The target is human Cadherin-17, specifically this cadherin domain: PLKPMTFSIYEGQEPSQIIFQFKANPPAVTFELTGETDNIFVIEREGLLYYNRALDRETRSTHNLQVAALDANGIIVEGPVPITIKVKDINDNRPTFLQ

The starting minibinder is: DELVPIRVGLAKKKDKNGKDYYEVFIEIIEKKNEFIMFRSRDLKDAELIYNKIANDLSSGYVTFNELEDYVSRQQDYLEEQGYDYAKDYENDQ

In silico complex, binder last:
């Protein structure tokens, strides 16, 4: 079933990178992505979430998205659930790794 | 289903007010993508969860399908233990 999720993705990477493959329970047959997509984040009918352009932290450091699963009649049967994408700067603001 | 290298990590971070919190994550090394598994202000809780996940994924390799299944099961486990695994300390909204 759909669950809230958070991803951290570094800015400046080549686009068309897979983020996650969502799965939902029957009778869901497709997925819908809403929220702050900025025409960058896309979900395919089968639940594959990816981005189609390099991310830019200066434009937006956090994308608050939502994913819902729909049945054959277009009715939401799971979600919407929040999906948070945090855009990271690879060259500064590094966390302190403990392990 | 291709095996991809992963790393389980534990990091100390600061919220917007400068207060510490701890984050357990699973990194897909080749895609520079991290799944945030758990956040807590309590280092002992974060270490406990880190150790469990690091042990579960000790091979250092998974298929994407196996990782998706694992992440879903850990989210269920964390909820059963009473944790709010989706808590976000970086935003106060």
């Amino acid at each position: 079933p759909l669950k809230p999720m958070t991803f951290s993705i570094y800015e400046g990477q080549e686009p068309s990178q897979i983020i996650f493959q969502f799965k939902a329970n029957p009778p869901a047959v497709t997925f819908e992505l809403t929220g702050e997509t900025d025409n960058i984040f896309v979900i395919e009918r089968e639940g594959l979430l990816y981005y189609n352009r390099a991310l830019d932290r200066e434009t937006r450091s956090t994308h608050n998205l939502q994913v819902a699963a729909l049945d054959a009649n277009g009715i939401i049967v799971e979600g919407p659930v929040p999906i948070t994408i945090k855009v990271k700067d690879i060259n500064d603001n590094r966390p302190t790794f403990l392990q | 289903d291709e095996l991809v290298p992963i790393r389980v990590g534990l990091a100390k971070k600061k919220d917007k007010n400068g207060k510490d919190y701890y984050e357990v994550f699973i990194e897909i090394i080749e895609k520079k993508n991290e799944f945030i598994m758990f956040r807590s202000r309590d280092l002992k809780d974060a270490e406990l969860i880190y150790n469990k996940i690091a042990n579960d994924l000790s091979s250092g390799y998974v298929t994407f399908n196996e990782l998706e299944d694992y992440v879903s099961r850990q989210q269920d486990y964390l909820e059963e233990q009473g944790y709010d695994y989706a808590k976000d300390y970086e935003n106060d909204q």

All structures and binding changes here come from a model's predictions for each variant, not from measurements.

Round 1 mutates the binder with E90D, and the predicted verdict is that binding holds steady. In a binder loop, E90 rests against target K86 and forms a salt bridge with it. Aspartate, one carbon shorter, loses the packing but keeps the charge pairing, which may be enough here. The starting design remains the running best.

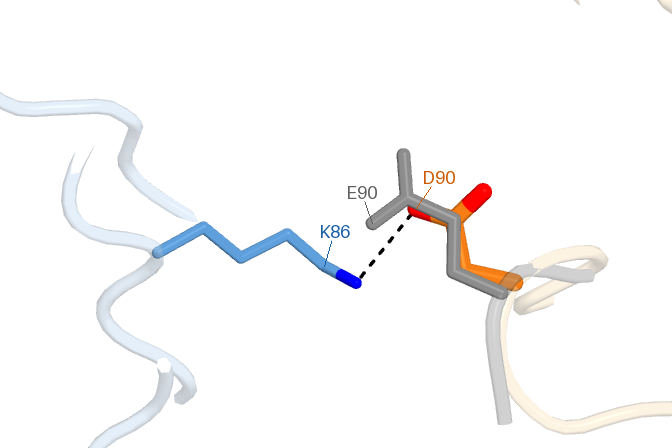
Binder mutation E90D beside target K86, with the old side chain in gray, the new one in orange and target residues in blue. Throughout, dashed lines are the polar contacts of just the one model drawn; a bond that most other predictions lack is treated as absent in the text.

In round 2, the calculations indicate that S72Y strongly favors complex formation. Serine, on the binder's second helix, only grazes target K3, whereas tyrosine lies against target F20. Elsewhere, binder E34 gains contact with target S8, and binder E90 loses its salt bridge. Covering an exposed phenylalanine is generally favorable, but this comparison alone cannot establish that the ring contact causes the gain. S72Y is carried forward.

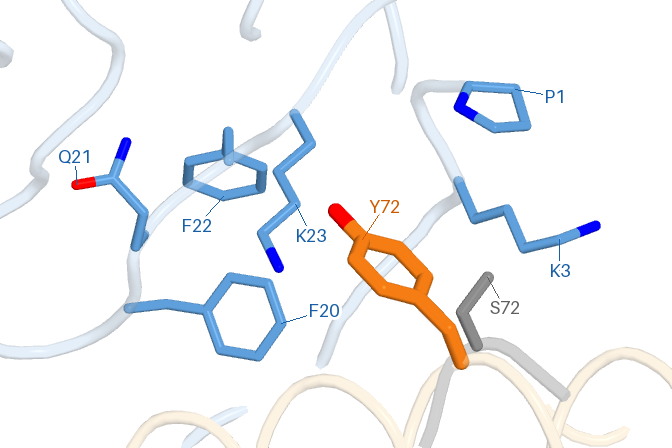
S72Y with target K3, F20 and their neighbors.

Round 3 tries E90D on the new background; relative to the running best, predicted binding is essentially unchanged. Both glutamate and aspartate now only skim target K86, so there seems to be little to lose. A new hydrogen bond from binder N91 to target N64 brings no evident benefit, and E90 stays.

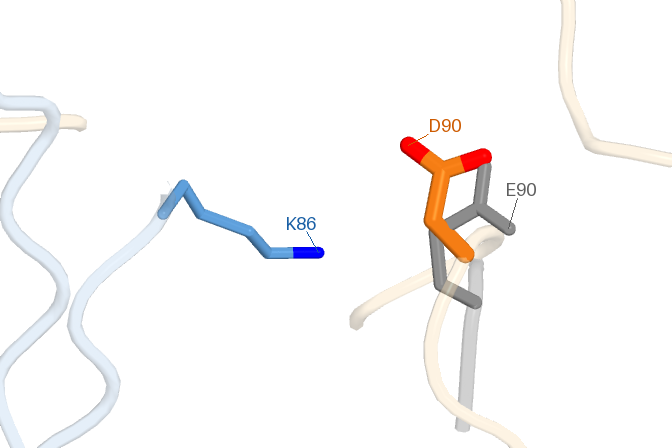
E90D with target K86.

Given K12Q in round 4, the variant is expected to roughly equal the running best. On the binder's first strand, lysine brushes target T96, while glutamine settles against target F97. Binder L10 and A11 gain contacts too, but binder K13 comes close to the like-charged target R94. These effects may offset one another, and K12 is retained.

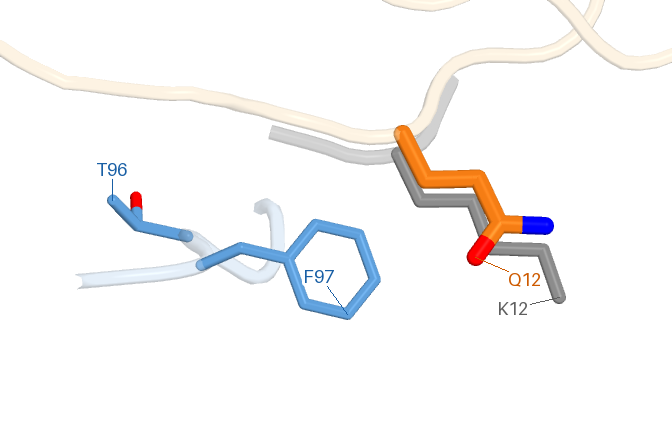
K12Q with target T96 and F97.

Round 5 brings I36R, and versus the running best this variant is predicted to be a much weaker binder. On the binder's third strand, I36 pairs backbone to backbone with target T6 and leans against it. Arginine still touches and hydrogen-bonds to T6, but the backbone pairing disappears, as does the salt bridge from binder D88 to target K86. Beta-branched isoleucine favors strand geometry, so it plausibly holds this junction in better shape. I36 stays.

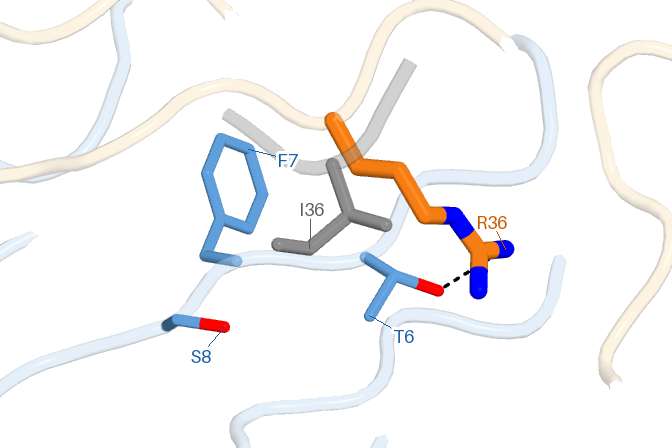
I36R with target T6, F7 and S8.

In round 6, the computed binding call for A86L is a loss. Alanine, in a binder loop, sits at the fringe of target P4, and leucine presses against both P4 and M5. Meanwhile, binder Y85 loses its hydrogen bond to the target P4 backbone. Added contact need not help: the larger side chain may nudge the loop out of place. The mutation is dropped.

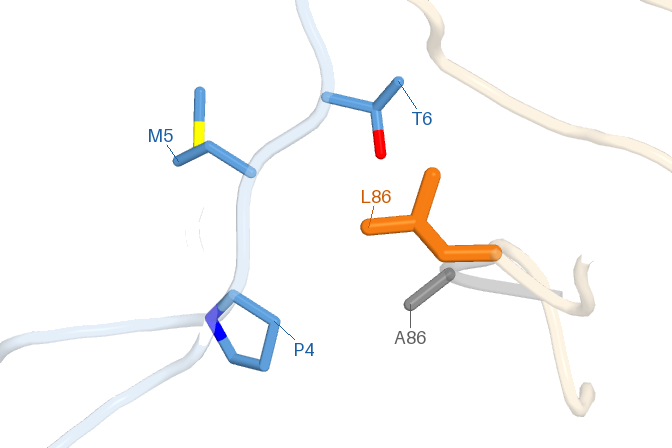
A86L with target P4, M5 and T6.

For Y72T in round 7, the modelled verdict is steady binding. Threonine scarcely reaches target F20, which tyrosine covers, while binder E90 regains its salt bridge to target K86. The ring therefore appears dispensable, and these contacts do not explain why serine fares so much worse. Y72 remains.

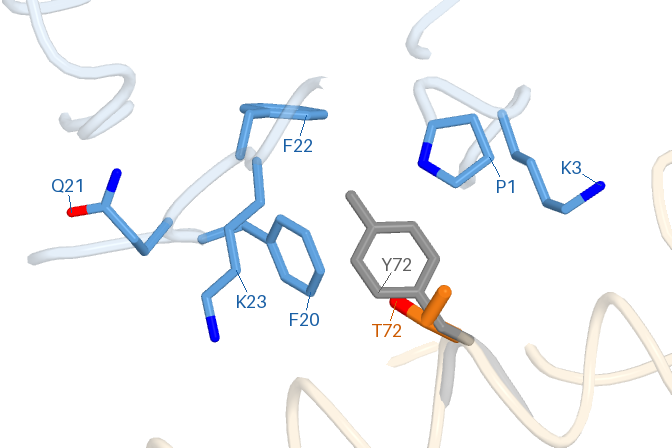
Y72T with target F20 through K23, plus P1 and K3.

In round 8, the calculations indicate that Y72Q is about neutral toward complex formation. Glutamine lies against target F20 as tyrosine does, a reminder that a polar side chain can offer its carbon stem to a ring. The running best keeps tyrosine.

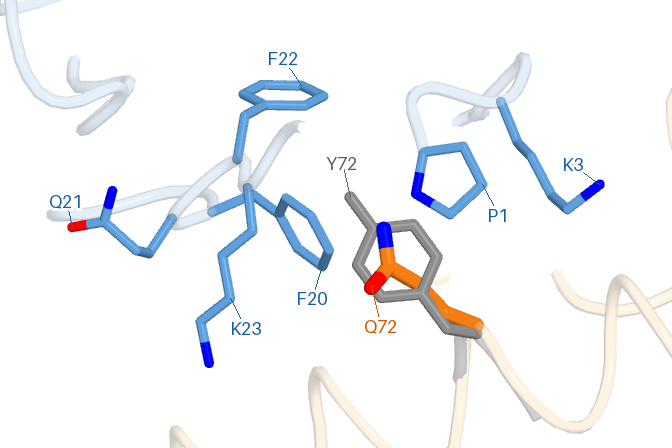
Y72Q with target F20 and surrounding residues.

Round 9 introduces A86I; relative to the running best, predicted binding deteriorates sharply. Isoleucine makes fuller contact with target P4 than alanine does, but binder E34 loses its salt bridge to target K88. With leucine also unfavorable, the likely lesson is that this loop position has little room for bulk. A86 is kept.

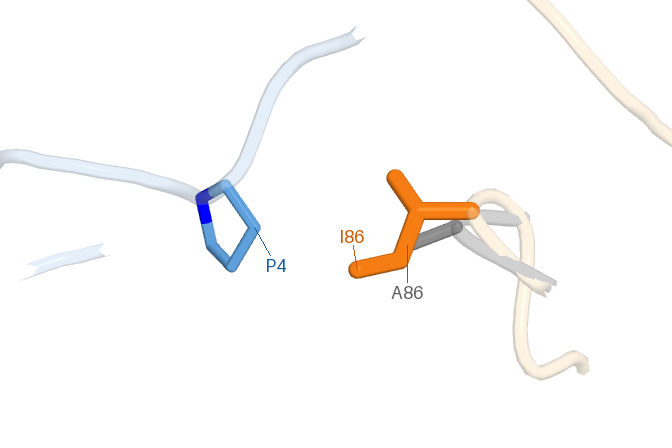
A86I with target P4.

Given E34H in round 10, the variant is expected to fall short of the running best. Glutamate, on the binder's third strand, pairs with the backbone of target S8, nestles against that residue and forms a salt bridge with target K88. Histidine preserves only the backbone pairing. Being mostly uncharged, it is probably a poor partner for the lysine, and E34 stays.

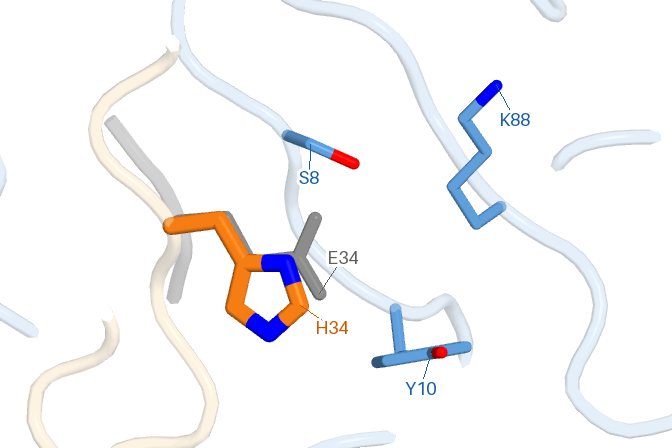
E34H with target S8, Y10 and K88.

Round 11 tests Y85E, and this variant is predicted to bind far more weakly than the running best. The binder's loop tyrosine touches target P4 and hydrogen-bonds to its backbone. With glutamate, the model cannot place the binder reliably, so there are no new contacts from which to read a cause. The mutation is discarded.

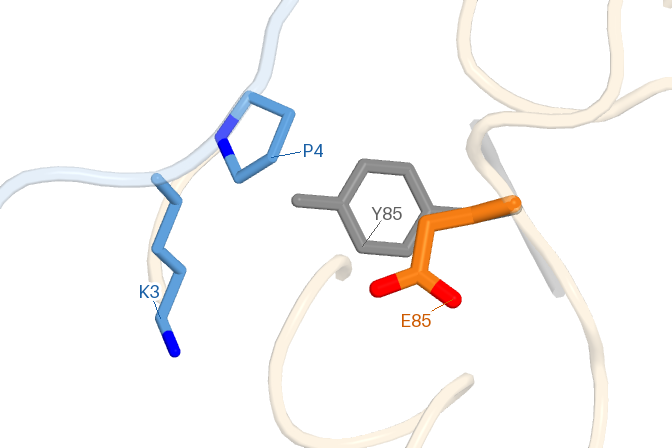
Y85E with target K3 and P4.

In round 12, the computed call for E68V is a gain. On the binder's second helix, glutamate contacts target F20 and Q21 and hydrogen-bonds to the Q21 backbone. Valine gives up that bond but touches both residues and K23 as well. Binder F64 also reaches target I19, and binder V71 reaches target M5. A compact nonpolar side chain seems to suit the surroundings of F20 better than a charge does. E68V joins the running best.

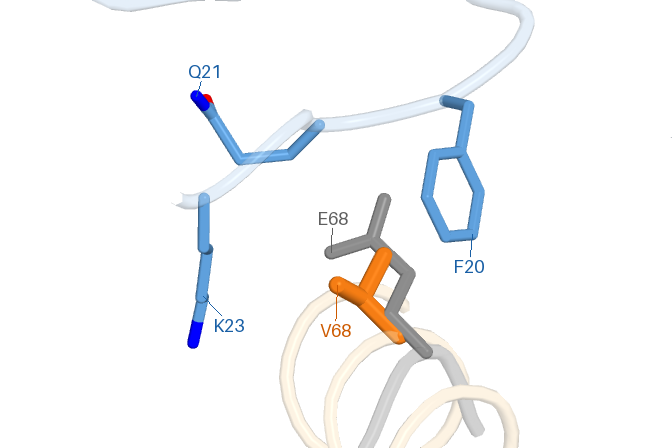
E68V with target F20, Q21 and K23.

For V71Y in round 13, the predicted verdict is worsened binding. Both side chains contact target M5 and F20 from the second helix, so the differences lie elsewhere. Although some new contacts form, binder F35 leaves target F20, binder D76 loses its salt bridge to target K3, and binder Y85 loses its bond to target P4. The large ring may crowd its neighbors, and V71 is retained.

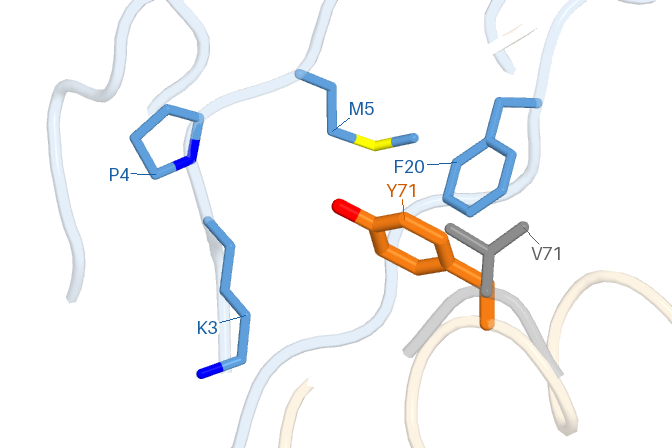
V71Y with target K3, P4, M5 and F20.

In round 14, the calculations indicate that F64L disfavors complex formation. From the binder's second helix, phenylalanine spreads across target I18, I19, F20 and Q21, whereas leucine only just reaches I18. Hydrophobicity alone is apparently insufficient without the ring's breadth. F64 stays.

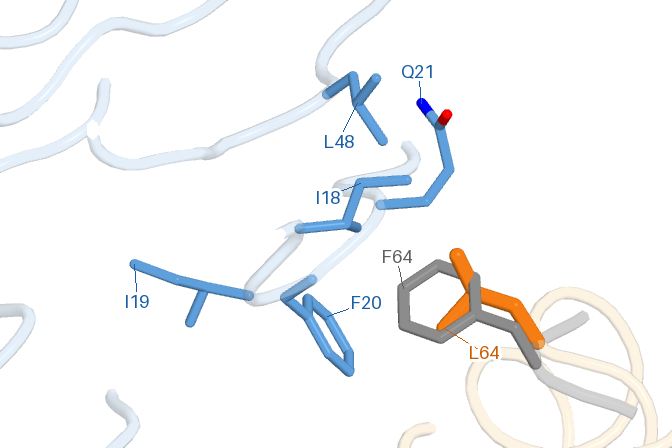
F64L with target I18 through Q21 and L48.

Round 15 introduces F35I; relative to the running best, predicted binding improves. On the binder's third strand, both residues sit against target F7 and F20. Binder Y22 gains contact with target L98, while binder F64 loses target I19. The contacts do not settle the reason, though a beta-branched residue may support the strand or fit these rings more comfortably. F35I is carried forward.

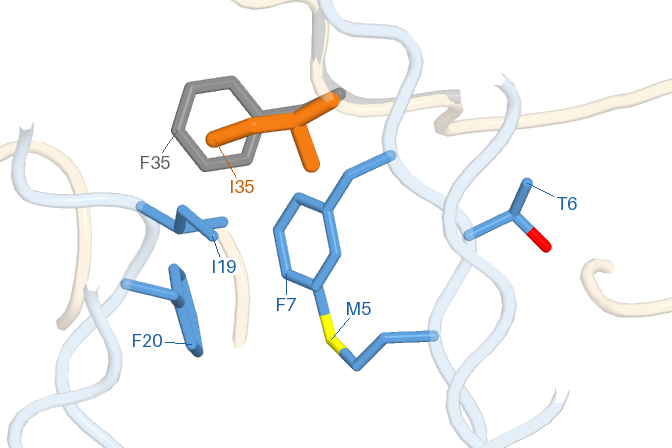
F35I with target F7, F20 and nearby residues.

Given N33L in round 16, the variant is expected to surpass the running best. Asparagine, also on the third strand, contacts target I9, and leucine extends that contact to F7 and I19. Binder K31 gains a hydrogen bond to the target I18 backbone, although some contacts with target F97 and L98 lapse. Replacing an amide with hydrocarbon likely suits this nonpolar patch, and N33L is adopted.

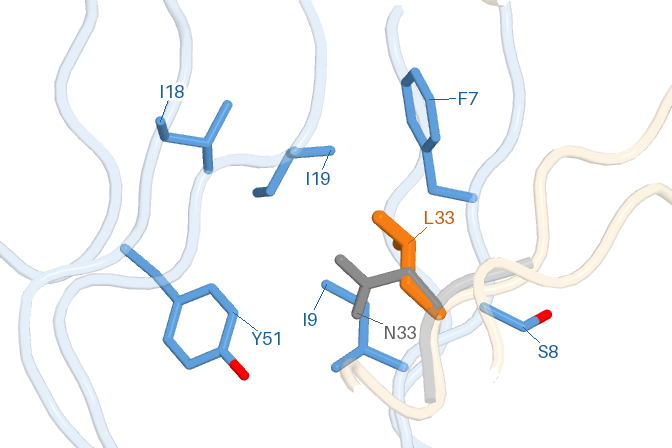
N33L with target F7, I9, I19 and their neighbors.

Round 17 tries Y72H, and versus the running best this variant is predicted to bind about equally well. Like tyrosine, histidine lies against target F20 and K23. It adds target F22 and hydrogen-bonds to the backbone of Q21 instead of K23. This looks like an even trade at a tolerant position, and Y72 remains.

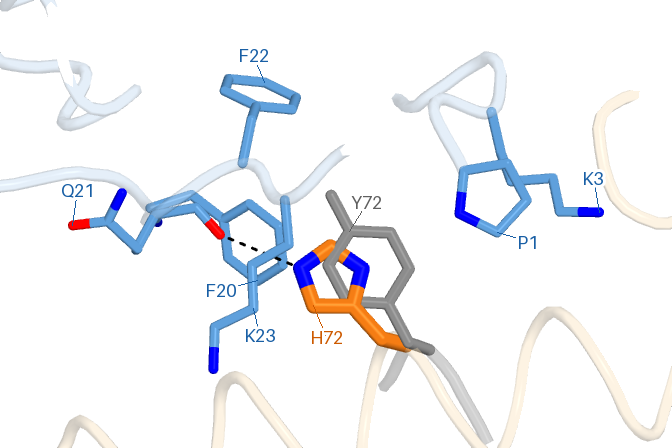
Y72H with target residues including F20, Q21, F22 and K23.

In round 18, the computed call for Y85I is no appreciable change. Isoleucine gives up tyrosine's hydrogen bond to the target P4 backbone and rests against target K3, while binder D88 gains a salt bridge to target K86. The hydrogen bond thus seems replaceable, but without a gain Y85 stays.

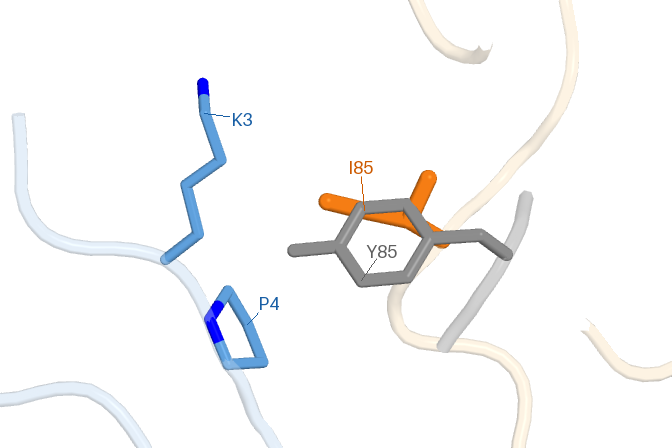
Y85I with target K3 and P4.

For Y85D in round 19, the modelled verdict is steady binding. Aspartate loses the bond to target P4 and hardly meets target K3, while binder L10 and K12 gain backbone pairing with target L98 and T96. Negative charge alone therefore cannot explain Y85E, which was tested on an earlier background, possibly a less forgiving one. Y85 is kept.

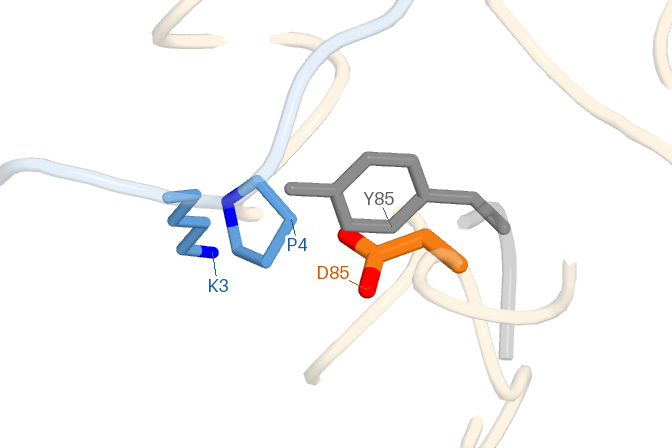
Y85D with target K3 and P4.

The overall best design carries N33L/F35I/E68V/S72Y and is predicted to bind far better than the start, with a confidently modelled interface.

Its sequence is: DELVPIRVGLAKKKDKNGKDYYEVFIEIIEKKLEIIMFRSRDLKDAELIYNKIANDLSSGYVTFNELVDYVYRQQDYLEEQGYDYAKDYENDQ

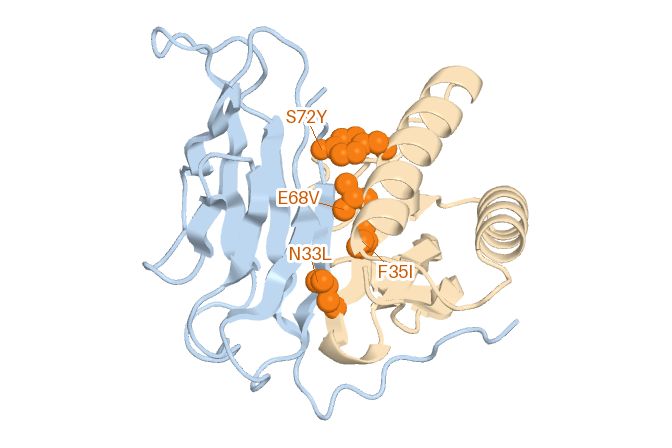
The final complex, with the target in pale blue, the binder in pale orange and side chains that differ from the start as orange spheres.

Against this target, the predictions favor a binder strand that pairs with the backbone of target T6, S8 and Y10. Along that strand, they favor leucine at 33 and isoleucine at 35 facing the target's nonpolar patch of F7, I9, I19 and F20, glutamate at 34 near target K88, and isoleucine over arginine at 36.

The binder's second helix covers the adjoining surface around target F20, doing best with a broad aromatic at 64 and compact nonpolar residues at 68 and 71. At 72, tyrosine is strongly preferred to serine, but threonine, glutamine and histidine do about as well as tyrosine. Acidic binder residues D69, D76 and E79 meet target K23 and K3, though no round tests them directly.

The predictions argue against extra bulk at binder positions 71 and 86, a smaller side chain at 64, and removing the charge at 34. Binder positions 12 and 90 tolerate the substitutions tried, while 85 accepts isoleucine and aspartate in the final background but calls for caution with glutamate.